Designing a minibinder against cystatin-B

The target, cystatin-B from Cyprinoidei: MPGGFTSVRPVTPEVTNICLKVKSDIEEKAGTNFEVYTPLSFASQVVQGTNYRVKVNVGGDACVHAMIFEALPVYGGKLTVTRVQYPKSLCDPLIRF

The starting design, an 83-residue minibinder: SEEEKKEHLERMKKLVAKFGATLENTEVTEEKDDDGPYLLLTAYAVKIVDGKEIVVPVYFPQYFDMEPDDEDFEIQLSAPFNN

Structure prediction before any mutation:
């Protein structure tokens, strides 16, 4: 259903790759560089592209939550980090923000 | 409510107008996902560029428990409309 987010699921290779591609953008918004950067889970939303809401472990109990927009391939498929919440913990649910 | 639907529609019309576009075939529905209920505006955003019509199907969700924030939609619209 366009406009709605999916349930939260473990990352796939594709979503992991998206997270890796935008690591520096996430670090910029978080205000720090991450030595540990392990994507864990995501939800996705179809709009005029796809929004990915992701949880990434950055060491110990610390996580970052991020929203990443992927434009449709016809428009270049550009990735944009739109929002970052940091610090979060492992137990913080990945909910809409 | 019908009032909330009208408000969402009018806000999105103003948003797309910032890109020089208009909304056509608008429909506002109440939907739900795992995060709760939301309003969904579905439409076609139409812009004339160099005498050619660009038509983009658009989806504008708005959760009832969140403040309106159009920044995400502006980012999404900038790809097709080069804003």
């Amino acid at each position: 259903m366009p406009g709605g987010f999916t349930s939260v699921r473990p990352v796939t290779p594709e979503v992991t790759n998206i997270c890796l591609k935008v690591k520096s953008d996430i670090e910029e918004k978080a205000g720090t560089n991450f030595e540990v950067y392990t994507p864990l889970s995501f939800a996705s939303q179809v709009v005029q592209g796809t929004n990915y809401r992701v949880k990434v472990n950055v060491g110990g109990d610390a996580c970052v939550h991020a929203m990443i927009f992927e434009a449709l391939p016809v428009y270049g498929g550009k990735l944009t980090v739109t929002r970052v919440q940091y610090p979060k913990s492992l137990c913080d649910p990945l909910i809409r923000f | 409510s019908e009032e909330e639907k009208k408000e969402h529609l009018e806000r999105m019309k103003k948003l797309v107008a910032k890109f020089g576009a208009t909304l056509e075939n608008t429909e506002v529905t109440e939907e739900k996902d795992d995060d709760g209920p939301y309003l969904l505006l579905t439409a076609y955003a139409v812009k004339i560029v160099d005498g050619k019509e660009i038509v983009v199907p658009v989806y504008f969700p708005q959760y009832f428990d969140m403040e309106p924030d159009d920044e995400d939609f502006e980012i999404q619209l900038s790809a097709p409309f080069n804003n």

The site took in the target's N-terminal segment (Met1 to Ser7), a loop carrying Val47 and Gln48, another carrying Tyr75, neighboring strands, and the C-terminal Arg96 and Phe97. The binder met it with strands, loops and its second helix. All structures and binding effects here were computed, and however plausible, none was measured. Each variant was made from, and compared with, the current lead, initially the starting design.

1. The first variant combined Asp33Arg in strand 2 with Pro80Met in helix 2. Asp33 had rested on the target's Gly4 and hydrogen-bonded to the Phe5 backbone, while Pro80 lay against the target's Tyr75. The pair was predicted to strengthen binding and became the current lead. Arg33 hydrogen-bonded to the target's backbone at Met1 and Gly4, and Met80 reached Gln48 as well as Tyr75. Arginine suits exposed backbone carbonyls and methionine adapts to uneven surfaces, so either could have contributed.

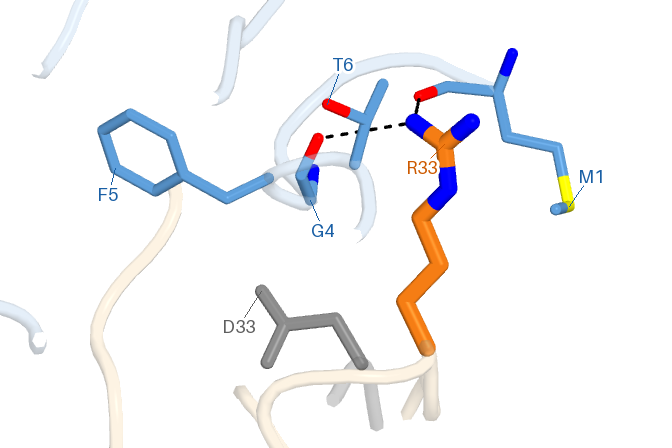
Asp33Arg, with the old side chain gray, the new one orange, and the target's Met1, Gly4, Phe5 and Thr6 blue. Throughout, dashed lines are the polar contacts of just the one model drawn; the description keeps to bonds found in a majority of the models.

2. Gln76Asn and Ala79Asn both altered helix 2. Gln76 had touched the target's Val47 and Phe69 and hydrogen-bonded to Gln48; Ala79 only grazed Phe69, Ala71 and Tyr75. This variant was predicted to bind far worse, and no reliable binding mode emerged. The shorter amide at 76 may have fallen short of its partners, or a polar group at 79 may have suited its nonpolar surroundings poorly.

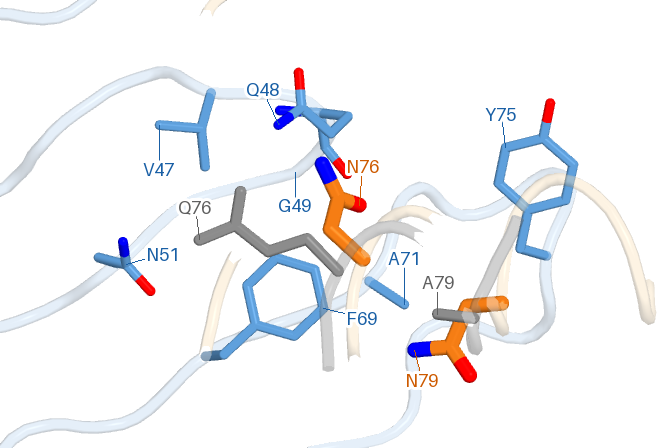
Gln76Asn and Ala79Asn, overlaid on the lead's pose, near the target's Val47, Gln48, Phe69 and Tyr75.

3. Phe60Asn and Tyr63Ile replaced aromatic residues in strand 4. Phe60 had contacted the target's Gln48, and Tyr63 lay against Phe5 and Arg96, hydrogen-bonding to the Phe5 backbone. The mutations were expected to hurt badly. The binder could not be placed with confidence, perhaps because neither replacement offered a ring's broad surface.

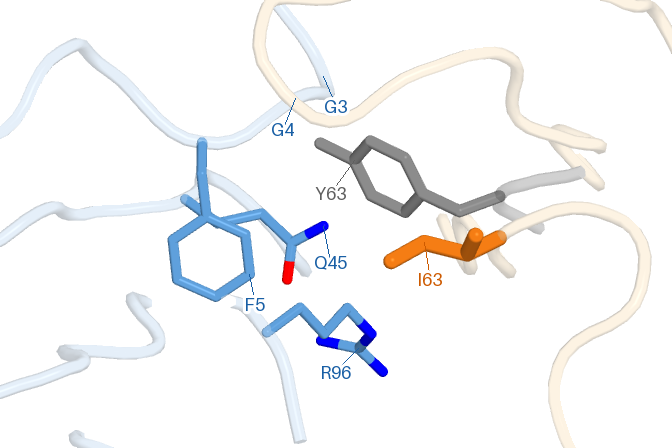
Tyr63Ile beside the target's Gly4, Phe5, Gln45 and Arg96.

4. Met66Gln, Pro68Gln and Asp69Glu fell in one binder loop. Met66 had leaned on the target's Arg96 and Phe97, Pro68 made no lasting contact, and Asp69 brushed Arg83. Together they were predicted to be beneficial, and all were carried forward. Gln66 hydrogen-bonded to Arg96 and the Phe97 backbone, while the other two stayed peripheral. An amide plausibly suited the target's charged C-terminus, although its effect was not isolated.

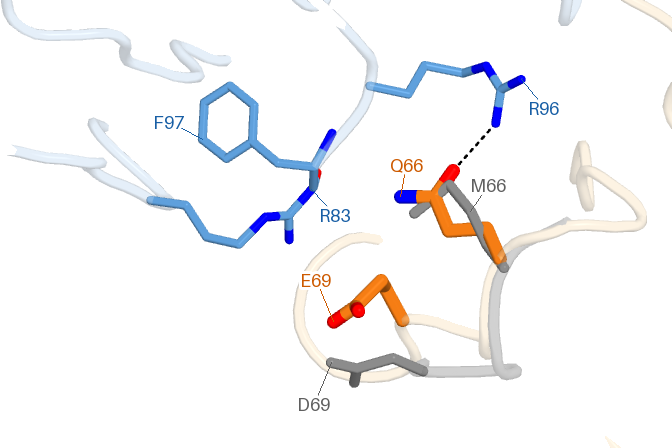
Met66Gln and Asp69Glu with the target's Arg83, Arg96 and Phe97.

5. Asp34Asn and Asp35Phe removed adjacent negative charges from a binder loop. Asp34 had hydrogen-bonded to the target's Ser7 backbone, and Asp35 touched Phe5 and formed salt bridges with Arg53 and Arg96. Binding was predicted to weaken sharply, leaving no dependable model of the complex. Position 35 was the likelier cause, since phenylalanine cannot pair with arginine as a carboxylate does.

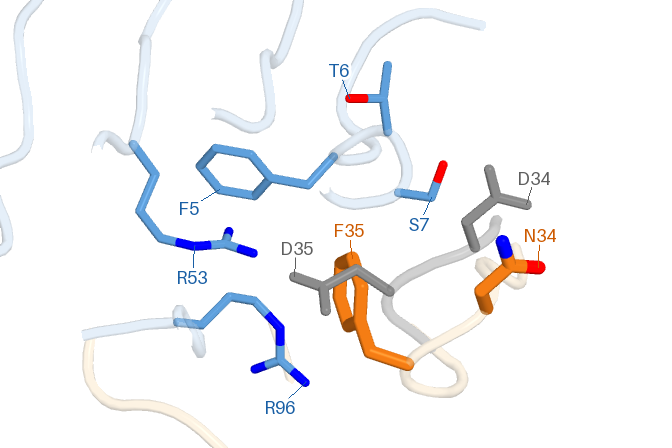
Asp34Asn and Asp35Phe, overlaid on the lead's pose, near the target's Phe5, Ser7, Arg53 and Arg96.

6. Arg33Asp restored the original residue, alongside Ala79Pro. Arg33 had held the target's backbone at Met1 and Gly4, and Ala79 lay at the edge of contact. The variant was predicted to bind worse. Asp33 returned to Gly4 and Phe5, Pro79 touched the target's Ala71 and Tyr75, and the binder's Asp35 and Tyr63 lost hold of Phe5. This was consistent with arginine being useful, but proline could also have strained the helix.

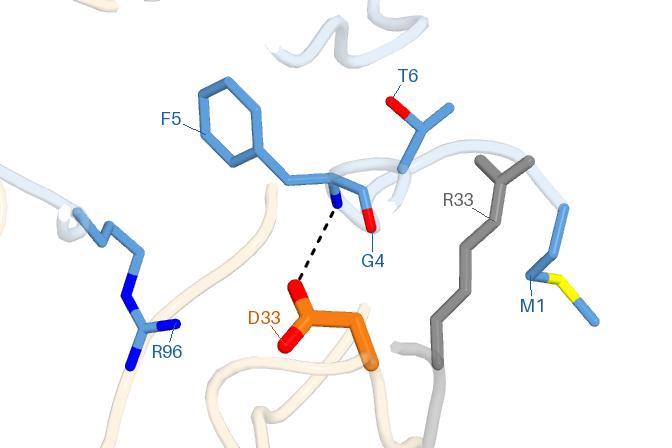
Arg33Asp among the target's Met1, Gly4, Phe5 and Thr6.

7. Asp34Tyr was paired with Gln76Thr. Asp34 had bonded to the target's Ser7 backbone, while Gln76 spanned Val47, Gln48 and Phe69. The combination was predicted to be strongly deleterious, with no trustworthy placement of the binder. Threonine is short, branched and a poor helix former, so it may have failed to replace glutamine.

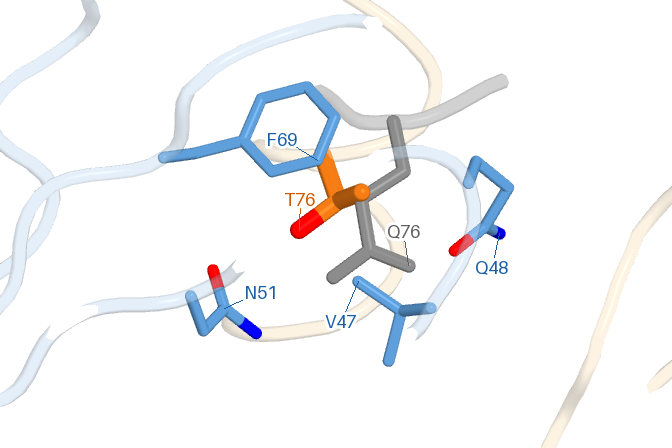
Gln76Thr near the target's Val47, Gln48, Asn51 and Phe69.

8. This variant carried Arg33Leu, Tyr63Trp and Asp65Glu. Arg33 had bonded to the target's N-terminal backbone, Tyr63 had met Phe5 and Arg96, and Asp65 formed a salt bridge with Arg96. The set was expected to hurt considerably. Glu65 kept the bridge and Trp63 touched the same partners, but Leu33 made no hydrogen bonds, and the binder's Gln66 lost its own. Losing arginine's polar grip, or accommodating the larger ring, may have been costly.

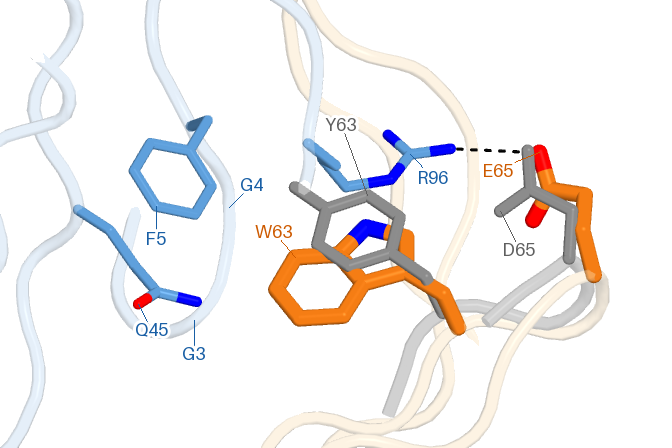
Tyr63Trp and Asp65Glu beside the target's Phe5, Gln45 and Arg96.

9. Asp34Tyr appeared again, now with Ala79Leu. Asp34 had contacted the target's Ser7, and Ala79 sat just within reach of Phe69, Ala71 and Tyr75. Much weaker binding was predicted, and the model found no convincing arrangement. Leucine matched the nonpolar character around position 79 but may have been too bulky.

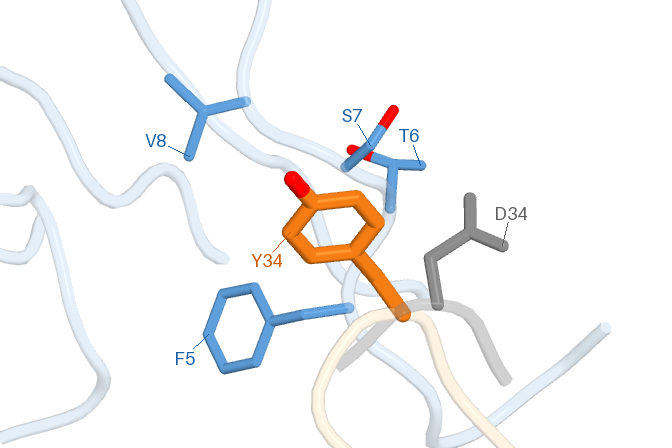
Asp34Tyr, overlaid on the lead's pose, along the target's Phe5, Thr6, Ser7 and Val8.

10. Glu31Tyr in strand 2 accompanied Tyr59Leu in strand 4. Glu31 had scarcely met the target's Met1, whereas Tyr59 lay across Pro2 and Val47 and used its backbone to hydrogen-bond to Gln48. The pair was predicted to weaken binding greatly. The binder's position became uncertain, possibly because leucine could not bridge the target's N-terminus and Val47 loop as the ring had.

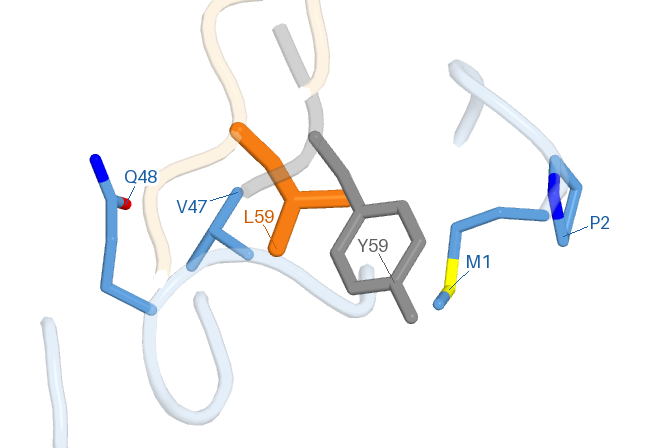
Tyr59Leu with the target's Met1, Pro2, Val47 and Gln48.

11. Arg33Trp and Gln76Ile put hydrophobic side chains at polar positions. Arg33 had hydrogen-bonded to the target's Met1 and Gly4, and Gln76 to Gln48. The variant was predicted to bind much worse. Trp33 spread over the target's N-terminal segment and Ile76 kept glutamine's neighbors, but those hydrogen bonds vanished, and the binder's Tyr59 lost Pro2, Val47 and Gln48. Nonpolar contact apparently could not compensate.

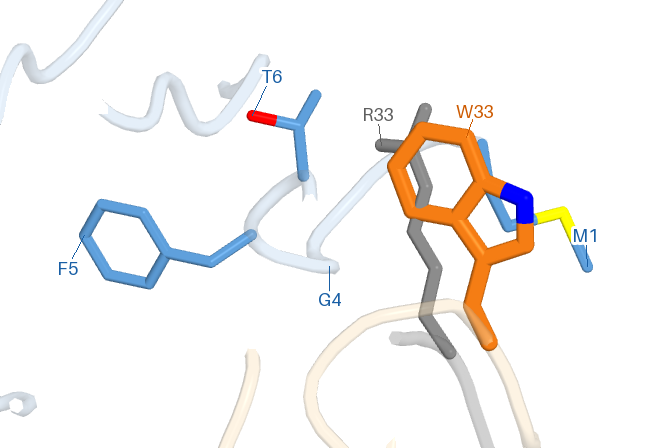
Arg33Trp against the target's Met1, Gly4, Phe5 and Thr6.

12. Asp65Ser, Ala79Leu and Asn83Ser came together. Asp65 had paired with the target's Arg96, while Ala79 and the terminal Asn83 lightly touched Tyr75. The effect was predicted to be severely deleterious, and no credible complex formed in the model. Serine at 65 could not supply the salt bridge, and leucine at 79 may again have crowded the interface.

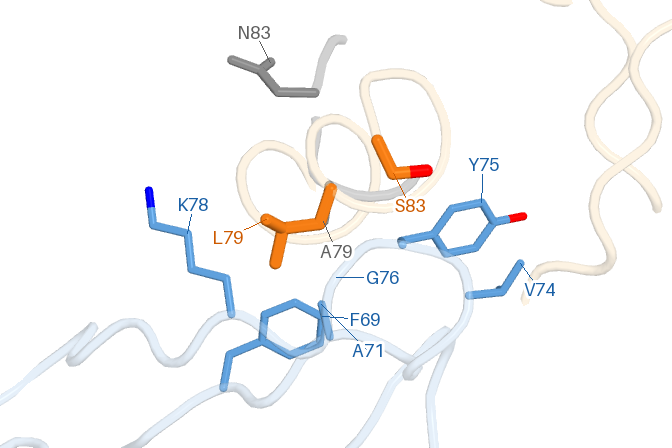
Ala79Leu and Asn83Ser, overlaid on the lead's pose, near the target's Phe69, Ala71 and Tyr75.

13. Tyr38Met and Pro61Leu altered strands 3 and 4. Tyr38 had covered the target's Gly3 and Gly4 and hydrogen-bonded to the Pro2 and Gly4 backbone; Pro61 touched Gly3 and Val47. These mutations were expected to hurt substantially. Met38 hardly reached Gly4, and Leu61 kept Gly3 but lost Val47. Glycines expose the backbone, which a flat ring bearing a hydroxyl probably matched better than methionine did.

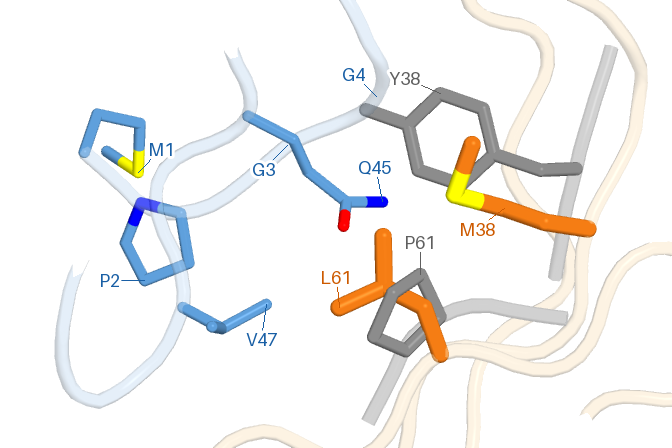
Tyr38Met and Pro61Leu around the target's Pro2, Gly3, Gly4 and Val47.

14. Ser1Gly changed the binder's N-terminus, and Tyr44Asp changed strand 3. Neither original residue had consistently touched the target. The pair was expected to help and was kept in the current lead. The new residues also stayed clear of the target, and the binder's Gln66 lost its hydrogen bond to the Phe97 backbone, so the contacts did not explain the gain.

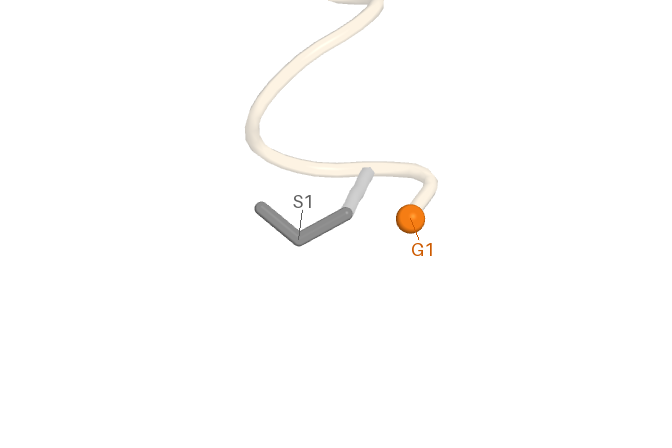
Ser1Gly, with no target residue near enough to be drawn.

15. Leu40Asp in strand 3 was combined with Ala79Lys. Leu40 had rested on the target's Pro2, and Ala79 skirted Phe69, Ala71 and Tyr75. Far poorer binding was predicted, without a well-defined complex. Both mutations put charges beside nonpolar surfaces, where shedding water was probably expensive, and lysine added bulk.

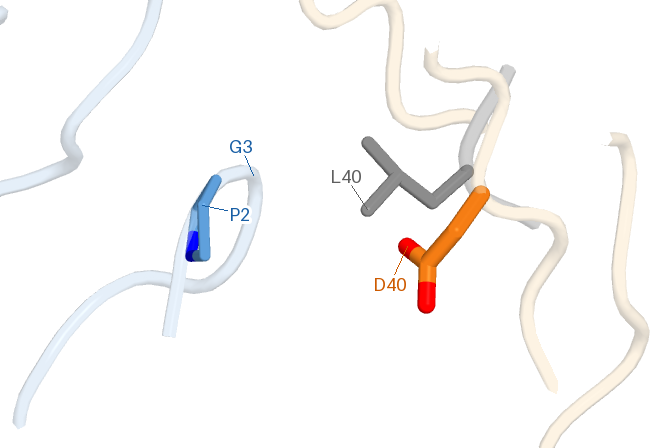
Leu40Asp, overlaid on the lead's pose, beside the target's Pro2 and Gly3.

16. Asp34Tyr was tried with Tyr63Phe. Asp34 had touched the target's Thr6 and Ser7, and Tyr63 had touched Phe5 and Arg96, each also hydrogen-bonding to the target's backbone. The pair was predicted to be about neutral, and the current lead was retained. Tyr34 still met Thr6 and Ser7, and Phe63 still met Arg96, but both hydrogen bonds disappeared, suggesting that they were dispensable. This tolerance also made Gln76Thr and Ala79Leu the likelier causes in variants 7 and 9.

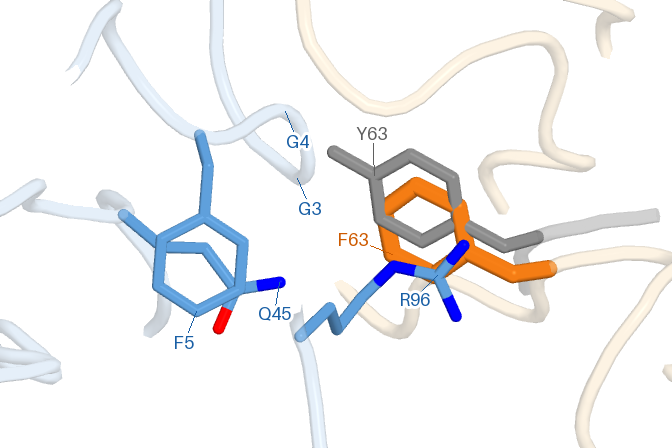
Tyr63Phe near the target's Gly4, Phe5, Gln45 and Arg96.

17. Asp50Asn, Val56Lys and Phe64Asp lay around the margins. Only Val56 had made even faint contact, with the target's Tyr75. The variant was predicted to bind worse. Lys56 hydrogen-bonded to Tyr75 and Asp64 grazed the target's Arg96, but the binder's Asp35 lost Phe5 and its salt bridge with Arg53. The peripheral gains may have been outweighed by this disturbance.

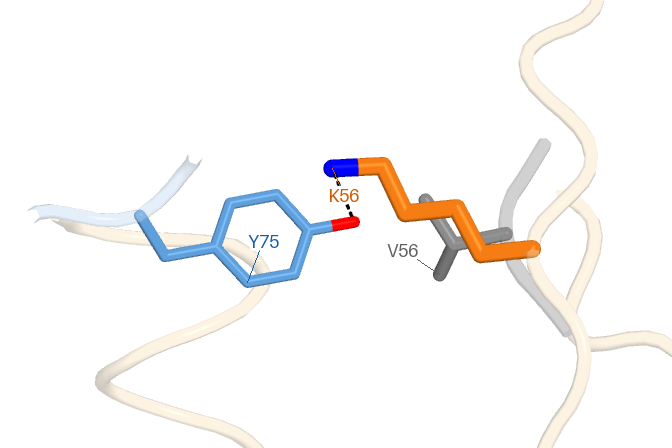
Val56Lys next to the target's Tyr75.

18. Tyr38Asn and Phe60Ala each exchanged a ring for a smaller side chain. Tyr38 had engaged the target from Pro2 to Gly4, while Phe60 only brushed Gln48. The pair was predicted to be highly deleterious, and the binder had no settled position. As in variant 13, losing Tyr38 was a plausible cause, though Phe60 may also have supported the binder's fold.

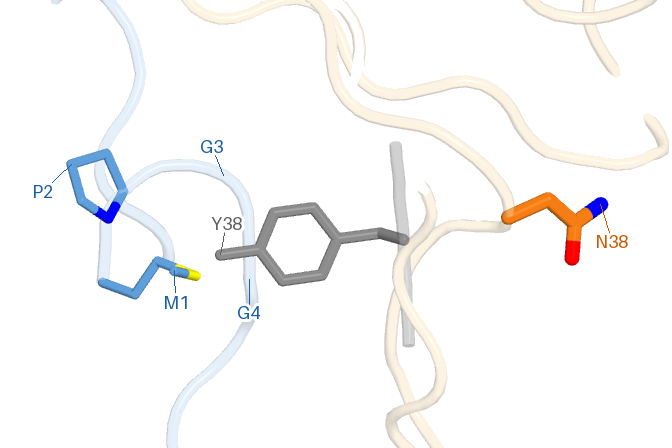
Tyr38Asn beside the target's Met1, Pro2, Gly3 and Gly4.

The best design overall was variant 14: GEEEKKEHLERMKKLVAKFGATLENTEVTEEKRDDGPYLLLTADAVKIVDGKEIVVPVYFPQYFDQEQEDEDFEIQLSAMFNN

It carried Ser1Gly, Asp33Arg, Tyr44Asp, Met66Gln, Pro68Gln, Asp69Glu and Pro80Met. It was predicted to bind far better than the starting design, with a confidently modelled interface.

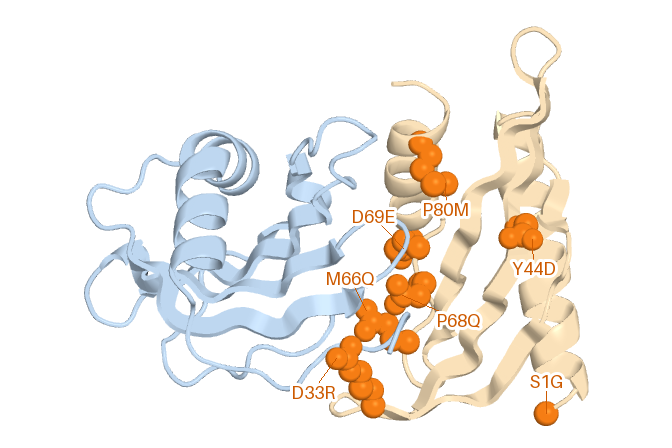
The final complex, with the target pale blue, the binder pale orange, and side chains that differ from the start as orange spheres.

Because mutations came in groups, preferences at single positions remained inferences. Along the target's N-terminal segment, the predictions favored backbone hydrogen bonding from the binder's Arg33 and Tyr38, with close nonpolar contact from Leu40, Tyr59 and Pro61. Facing the target's Arg53 and Arg96, they favored carboxylates at binder positions 35 and 65, glutamine at 66, and a tyrosine or phenylalanine ring at 63. Position 34 appeared more permissive.

On helix 2, the predictions favored glutamine at 76 to reach the target's Val47, Gln48 and Phe69, a small alanine at 79, and methionine at 80 against Gln48 and Tyr75. The binder's Asp72 paired with the target's Arg83, and its Ile75 covered Phe69, Thr80 and Thr82, though neither was varied. The predictions argued against removing the salt-bridging acids, shrinking the interface rings, enlarging position 79, putting charge on nonpolar patches, or trading the hydrogen bonds at 33 and 76 for hydrophobic bulk.